Designing a nanobody against a MarR family regulator

The surface covered by this nanobody was a mostly helical patch on a MarR family DNA-binding transcriptional regulator from Microbacteriaceae. It presented arginines, acidic residues and an exposed leucine, with a short loop and the C-terminal tail nearby.

Target sequence: MTNESSLDRAEIAARLALSVGRLNRRIRATSDTLTPGQISALSTIVRCGPIRPGDLARVERVAAPTITRLLADLETKKLVTRTADPDDGRSFFVGSTDAGAEAILRARTERAQHVLELFEELTDEQIAQLAGALDALDTAAGLTQNP

Starting nanobody: QVQLVESGGGLVQAGGSLRLSCAASGRTSRIALMGWFRQAQGKEREFVATIRESDGITYYTNSVKGRFTISRDDATNTVYLQMNSLKPEDTAIYYCAADVVYSGGYSVGAYFLEYWGQGTQVTVSS

Structure prediction before any mutation:
């Protein structure tokens, strides 16, 4: 028996999917030339590089051919560089250029400003409700996972 | 928690120099990047320079390359920004910011620098 004053799981999922999508568009990244996947990969390279393409694919949870295409595009845009792996001459590491770091760090700053602007429309009670949900959202997004 | 405290801002004539400091305290062992951002009046906050904790690699925005140098003192968890050949266009509030590694060892492209200082004013007169 469901509680008629509570949303069921299917309804919660539908509303969450819609709200996340709308919020993501409102919290727009600063780059018109990078896809969300490229932004995610470049951010990981800035934070954790130099990194092997295979390890990057694992972190981003995408197939190896997908990472190969993303890196080729980023390299064409001069946002990343390759260096030979000193321990394995058949492989390479990918690192960020200054332009790549600038693109991601600027995007992070702009996104933070947009989120704060959205908070101006919320009551203190609504902010408290969001704060209470963050652990669940982090878990669902994989931010607390081990490899 | 990490706390960031900036110092070293002030008024300087064009062509002059300033050195900003940012001292990090608290749970600093998880810091992955530290750096400087700036916001001029009426403008969006922008990236200036960062330094990565694990290997000391530095990144700079193009407009400051060759003039600004970011550095770190590992013993004191303090990051410096040496600003030379200052221009009126460098006038801004300068913020220190830090990015951290979350538990689990993976980053899924965290889109926010989690910790920010309160800022220090740098004013460059012509």
């Amino acid at each position: 028996m469901t509680n008629e004053s509570s949303l069921d799981r299917a309804e919660i999922a539908a509303r969450l999917a819609l709200s996340v999508g709308r919020l993501n568009r409102r919290i727009r990244a600063t780059s018109d030339t990078l896809t969300p996947g490229q932004i995610s990969a470049l951010s990981t390279i800035v934070r954790c590089g130099p990194i092997r393409p295979g390890d990057l694919a694992r972190v981003e949870r995408v197939a190896a051919p997908t990472i190969t295409r993303l890196l080729a595009d980023l390299e064409t845009k001069k946002l990343v560089t390759r260096t030979a792996d000193p321990d394995d001459g058949r492989s390479f590491f990918v690192g960020s250029t200054d332009a790549g770091a600038e693109a991601i760090l600027r995007a992070r700053t702009e996104r933070a400003q947009h989120v704060l602007e959205l908070f101006e429309e919320l009551t203190d009670e609504q902010i408290a409700q969001l704060a209470g949900a963050l652990d669940a959202l982090d878990t669902a997004a994989g931010l607390t996972q081990n490899p | 928690q990490v706390q960031l405290v900036e110092s070293g801002g002030g008024l300087v004539q064009a062509g002059g120099s300033l050195r900003l400091s940012c001292a990090a305290s608290g749970r600093t062992s998880r810091i992955a990047l530290m750096g400087w951002f700036r916001q001029a009046q009426g403008k969006e906050r922008e990236f200036v320079a960062t330094i990565r904790e694990s290997d000391g690699i530095t990144y700079y925005t193009n407009s400051v390359k060759g003039r600004f140098t970011i550095s770190r003192d590992d013993a004191t968890n303090t990051v410096y920004l040496q600003m030379n050949s200052l221009k009126p266009e460098d006038t801004a509030i300068y913020y220190c910011a830090a990015d951290v590694v979350y538990s689990g060892g993976y980053s899924v492209g965290a889109y926010f620098l989690e910790y920010w200082g309160q800022g220090t004013q740098v004013t460059v007169s012509s």

Residues are numbered sequentially along each chain, not by an antibody scheme. Every structure here was predicted, and each verdict on binding was computed from the modelled interface, not measured.

In the starting model, the nanobody's framework residues F37 and F47 and its CDR2 residue T50 rested against target L105. From CDR3, D99 formed salt bridges with target R47 and R108, while framework K65 paired with target D98. Each round tested a substitution in the parent, meaning the best design up to that point.

Round 1. With Y102I in CDR3, predicted affinity rose, and the variant became the parent. The tyrosine had only grazed target L143, and the isoleucine made no lasting contact. Elsewhere, binder E114 gained a salt bridge with target R108 and binder Y59 reached target T97, while binder Y106 left target V59. The benefit was therefore probably indirect, perhaps arising from how the loop settled.

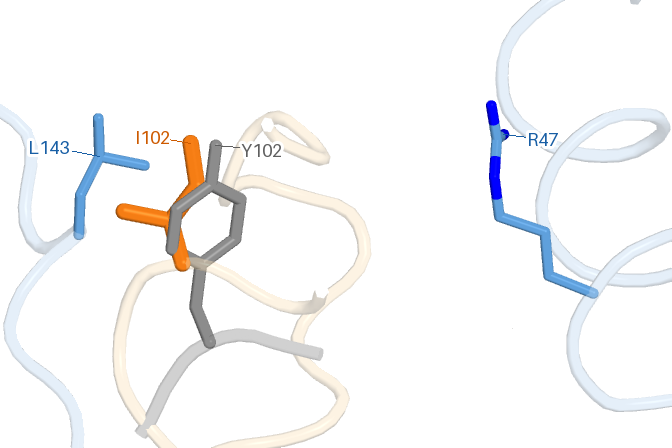
Y102I is shown near target R47 and L143, with the old side chain gray, the new one orange and target residues blue. Each close-up shows one of several predicted models, with close polar atoms joined by dashes; the description keeps to bonds found in a majority of the models.

Round 2. S107H in CDR3 was predicted to diminish binding sharply and was discarded. The serine had no consistent contact with the target, yet with histidine the nanobody could not be placed reliably. A bulky ring may have disturbed the loop, but the contacts gave no explanation.

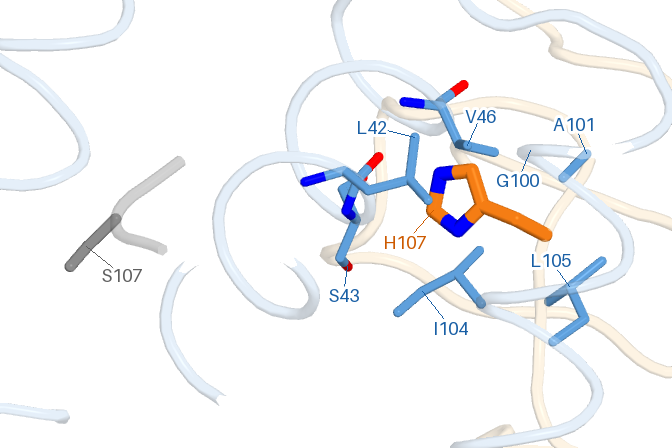
S107H is overlaid on the parent's pose, with target residues including L42, S43, V46 and I104.

Round 3. Predicted affinity fell with I102G in CDR3, so isoleucine stayed. Neither residue held a steady contact, but the binder shifted. Its E114 lost the salt bridge and packing with target R108, which gained a hydrogen bond from the backbone of binder G109. Glycine's flexibility may have loosened a loop shape that isoleucine supported.

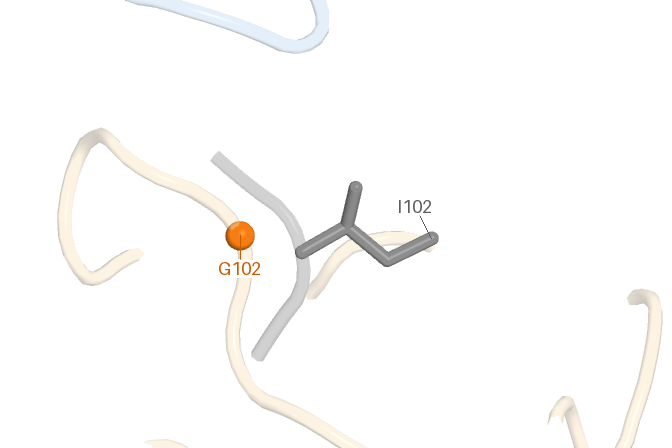
I102G is shown with no target residue close enough to draw.

Round 4. The CDR3 substitution S103T was expected to reduce affinity greatly and was not kept. Serine had nestled against target L143, whereas threonine, in a shifted pose, only brushed the tail from G142 to N146. Threonine retains the hydroxyl and adds a methyl branch, which suggested little tolerance for extra bulk.

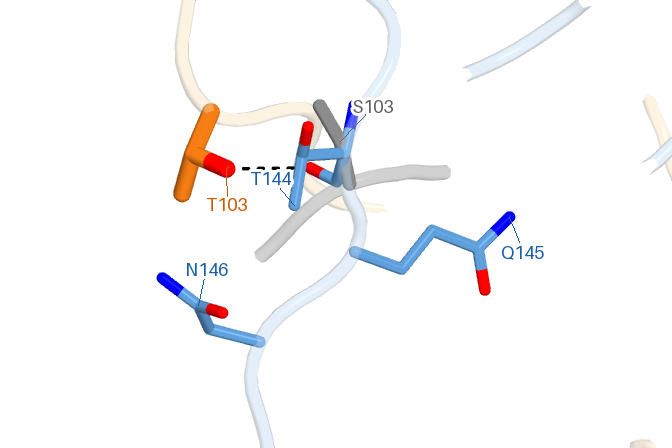
S103T is shown with target T144, Q145 and N146, the parent overlaid on the new pose.

Round 5. T50S in CDR2 decreased predicted affinity, and the parent stood. Threonine had pressed against target L105, which serine scarcely reached. The missing methyl group probably left that leucine less well covered, and new packing between binder R52 and target G49 apparently did not compensate.

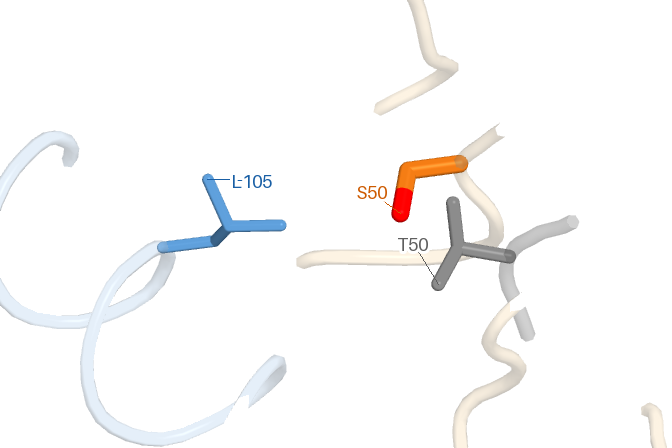
T50S is shown beside target L105.

Round 6. Predicted affinity fell steeply with D99G in CDR3, which was rejected. The aspartate had formed salt bridges with target R47 and R108, whereas the glycine variant had no dependable binding pose. Removing the negative charge that complemented these arginines was the likely cause, though added loop flexibility may have contributed.

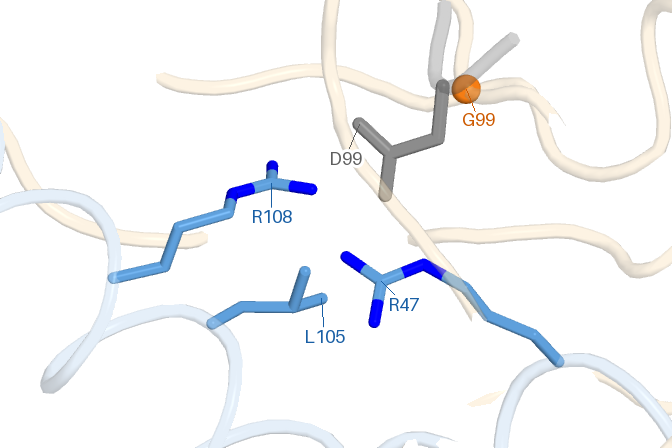
D99G is overlaid on the parent's pose near target R47, L105 and R108.

Round 7. S103F in CDR3 brought a large decrease in predicted affinity and was dropped. In place of the serine's close fit against target L143, there was no trustworthy arrangement of the complex. An aromatic ring was plausibly too large for a position where even threonine had fared poorly.

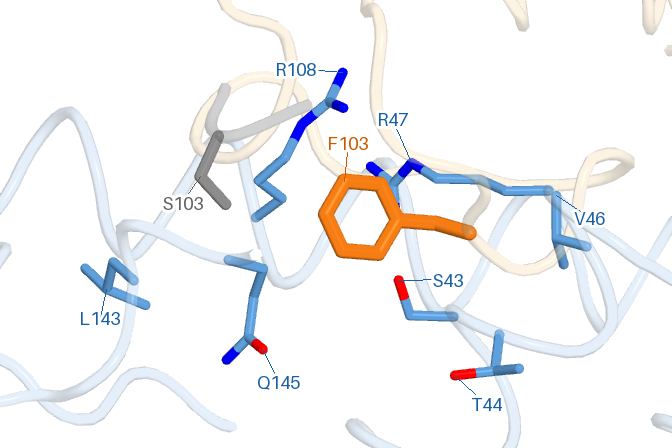
S103F is placed on the parent's pose among target residues including S43, R47, L143 and Q145.

Round 8. S103L was predicted to diminish binding severely, so serine remained. Leucine might seem a natural partner for target L143, which the serine had touched, but the variant could not be positioned with confidence. Taken together, the threonine, phenylalanine and leucine results suggested that this CDR3 position needed a small side chain.

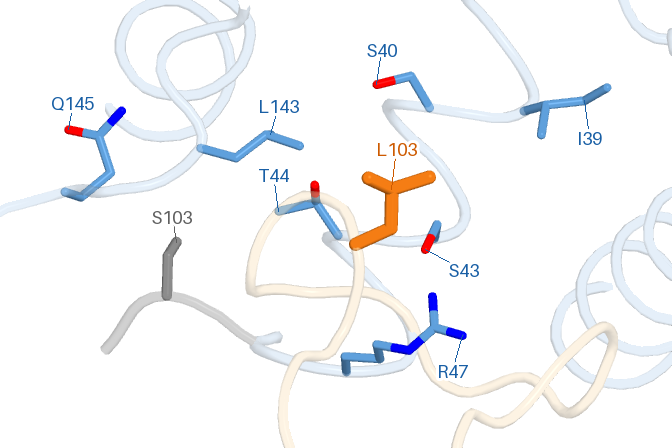
S103L is placed on the parent's pose among target residues including I39, S43, R47 and L143.

Round 9. With Y59D in CDR2, predicted affinity fell far below that of the parent, which was retained. The tyrosine had lain across target S96, T97, D98 and A101, and the aspartate variant found no reliable pose. It probably suffered both from losing the broad ring and from bringing a negative charge near target D98 and E102.

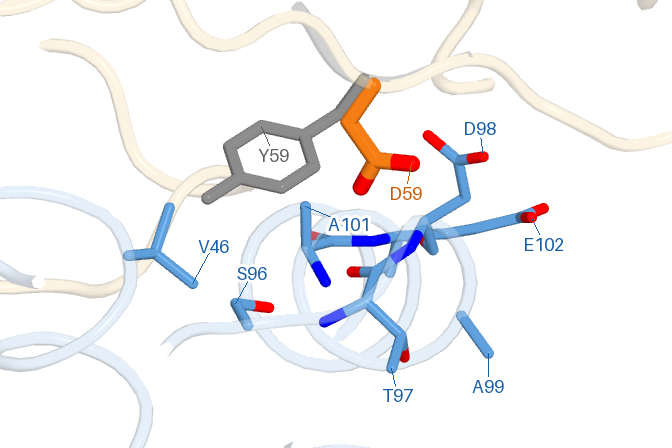
Y59D is overlaid on the parent's pose, with target residues including S96, T97, D98 and A101.

Round 10. E114F in CDR3 was expected to enhance affinity, and this variant became the parent. Glutamate had formed a salt bridge with target R108, whereas phenylalanine settled against target L105. The backbone of binder F112 gained a hydrogen bond to R108, and binder F37 lost contact with L105. Nonpolar cover for the leucine, with the arginine still engaged, appeared to outweigh the lost ion pair.

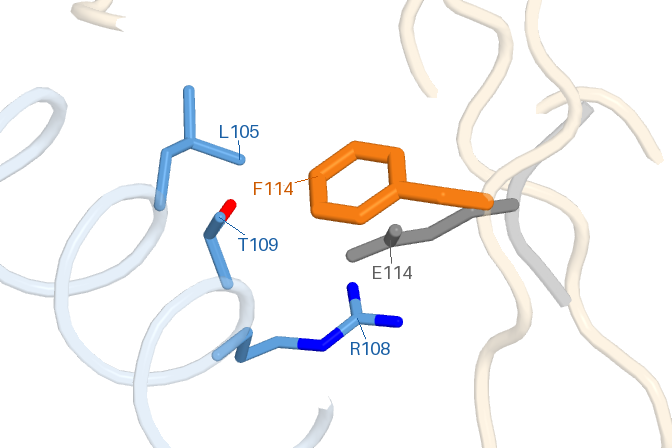
E114F is shown with target L105, R108 and T109.

Round 11. A110E in CDR3 left predicted affinity about the same and was not adopted. Neither the parent's alanine nor the glutamate made a persistent target contact, so the new charge apparently found no partner. Binder Y59 picked up packing against target D98 without evident benefit.

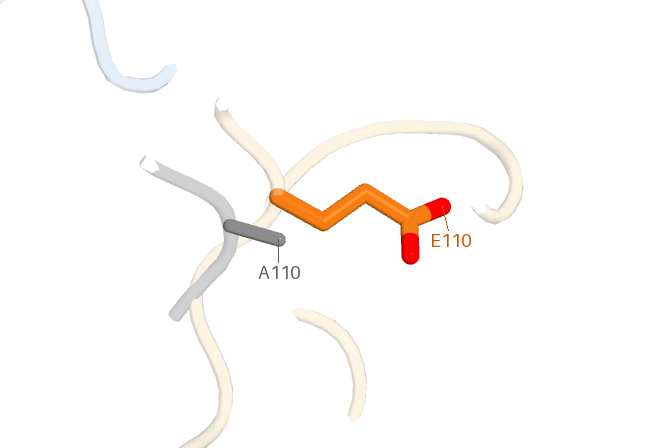
A110E is shown with no target residue within drawing range.

Round 12. Predicted affinity held roughly level with Y106F in CDR3, and tyrosine was kept. Neither ring engaged the target steadily, which suggested that the hydroxyl mattered little in this parent. Binder Y59 again gained contact with target D98.

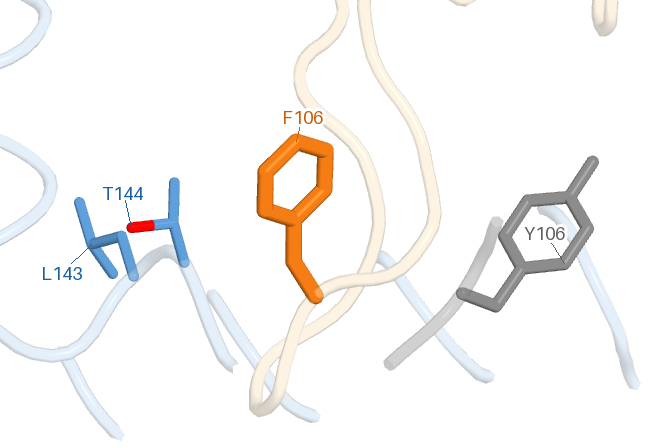
Y106F is shown near target L143 and T144, the parent overlaid on the new pose.

Round 13. S29E in CDR1 was expected neither to enhance nor to reduce affinity appreciably, so the parent stayed. Serine and glutamate both lacked a stable target contact, consistent with a position outside the working interface. The contact between binder Y59 and target D98 appeared here too.

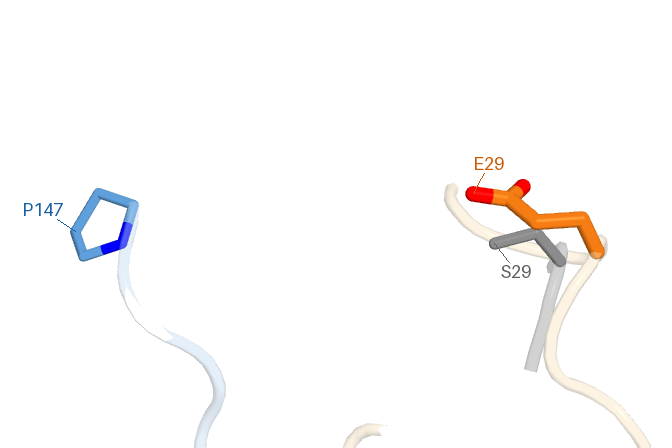
S29E is shown with target P147.

Round 14. R30G in CDR1 made little difference to predicted affinity and was not carried forward. Arginine had leaned on the target's terminal P147, and glycine gave up that contact, while binder Y59 again met target D98. A contact at a potentially mobile chain end was probably worth little.

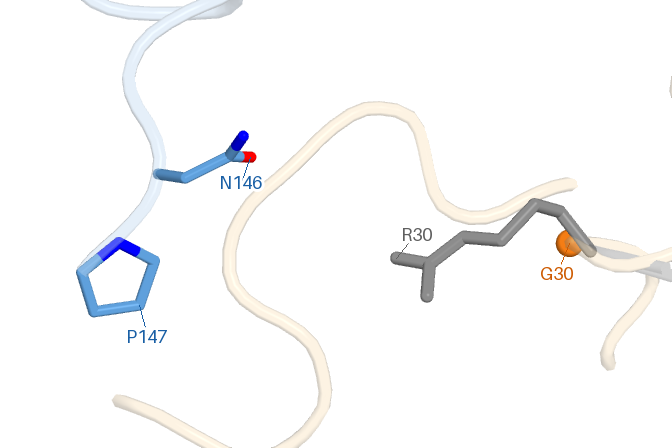
R30G is shown with target N146 and P147.

Round 15. After L113V in CDR3, predicted affinity was essentially unchanged, and leucine was retained. Both side chains only skimmed target R108, so shortening the residue presumably cost little. Binder Y59 gained the same contact with target D98 as in the other neutral rounds.

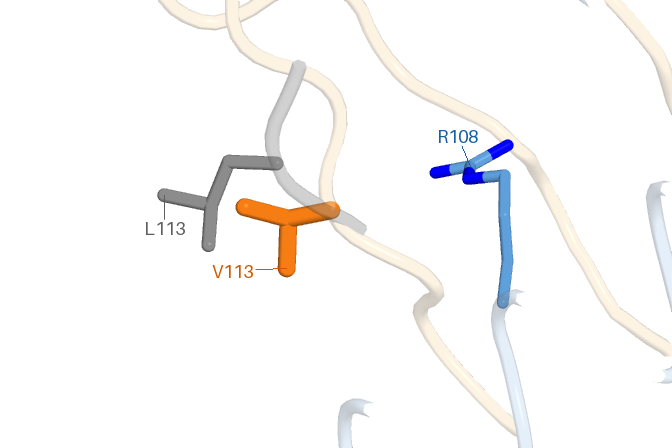
L113V is shown beside target R108.

The best design overall came from round 10 and carried Y102I and E114F. Its predicted affinity was far above that of the starting nanobody, and its interface was modelled with moderate confidence.

Final nanobody: QVQLVESGGGLVQAGGSLRLSCAASGRTSRIALMGWFRQAQGKEREFVATIRESDGITYYTNSVKGRFTISRDDATNTVYLQMNSLKPEDTAIYYCAADVVISGGYSVGAYFLFYWGQGTQVTVSS

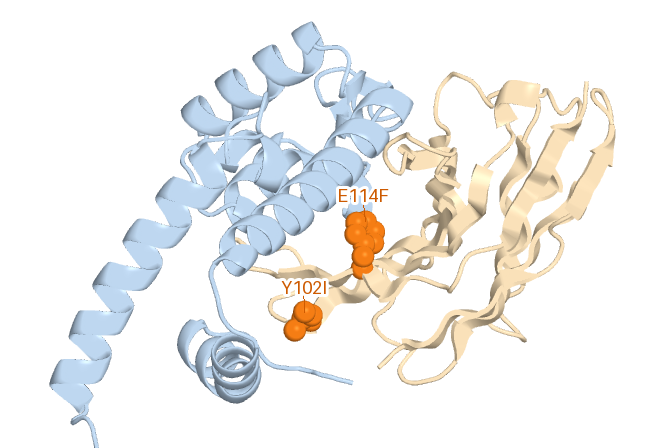
The final complex is shown with the target pale blue, the binder pale orange and the side chains from Y102I and E114F as orange spheres.

For this target, the predictions favored nonpolar cover over L105, supplied by binder F47, T50 and F114, and an acidic residue at binder position 99 facing target R47 and R108. They also favored tyrosine over aspartate at binder position 59, against target S96, T97 and A101. Untested polar contacts completed the modelled interface: binder R52 with the backbone of target V46 and G49, binder T61 with target E102, binder K65 and the Y60 backbone with target D98, and the binder F112 backbone with target R108.

Within CDR3, the predictions preferred isoleucine at 102, probably for loop shape, and serine at 103 and 107. The binder changes to avoid were added bulk at those serines, glycine at 99 or 102, aspartate at 59 and loss of the methyl group at 50. The substitutions tried at binder positions 29, 30, 106, 110 and 113 were tolerated but offered no predicted gain.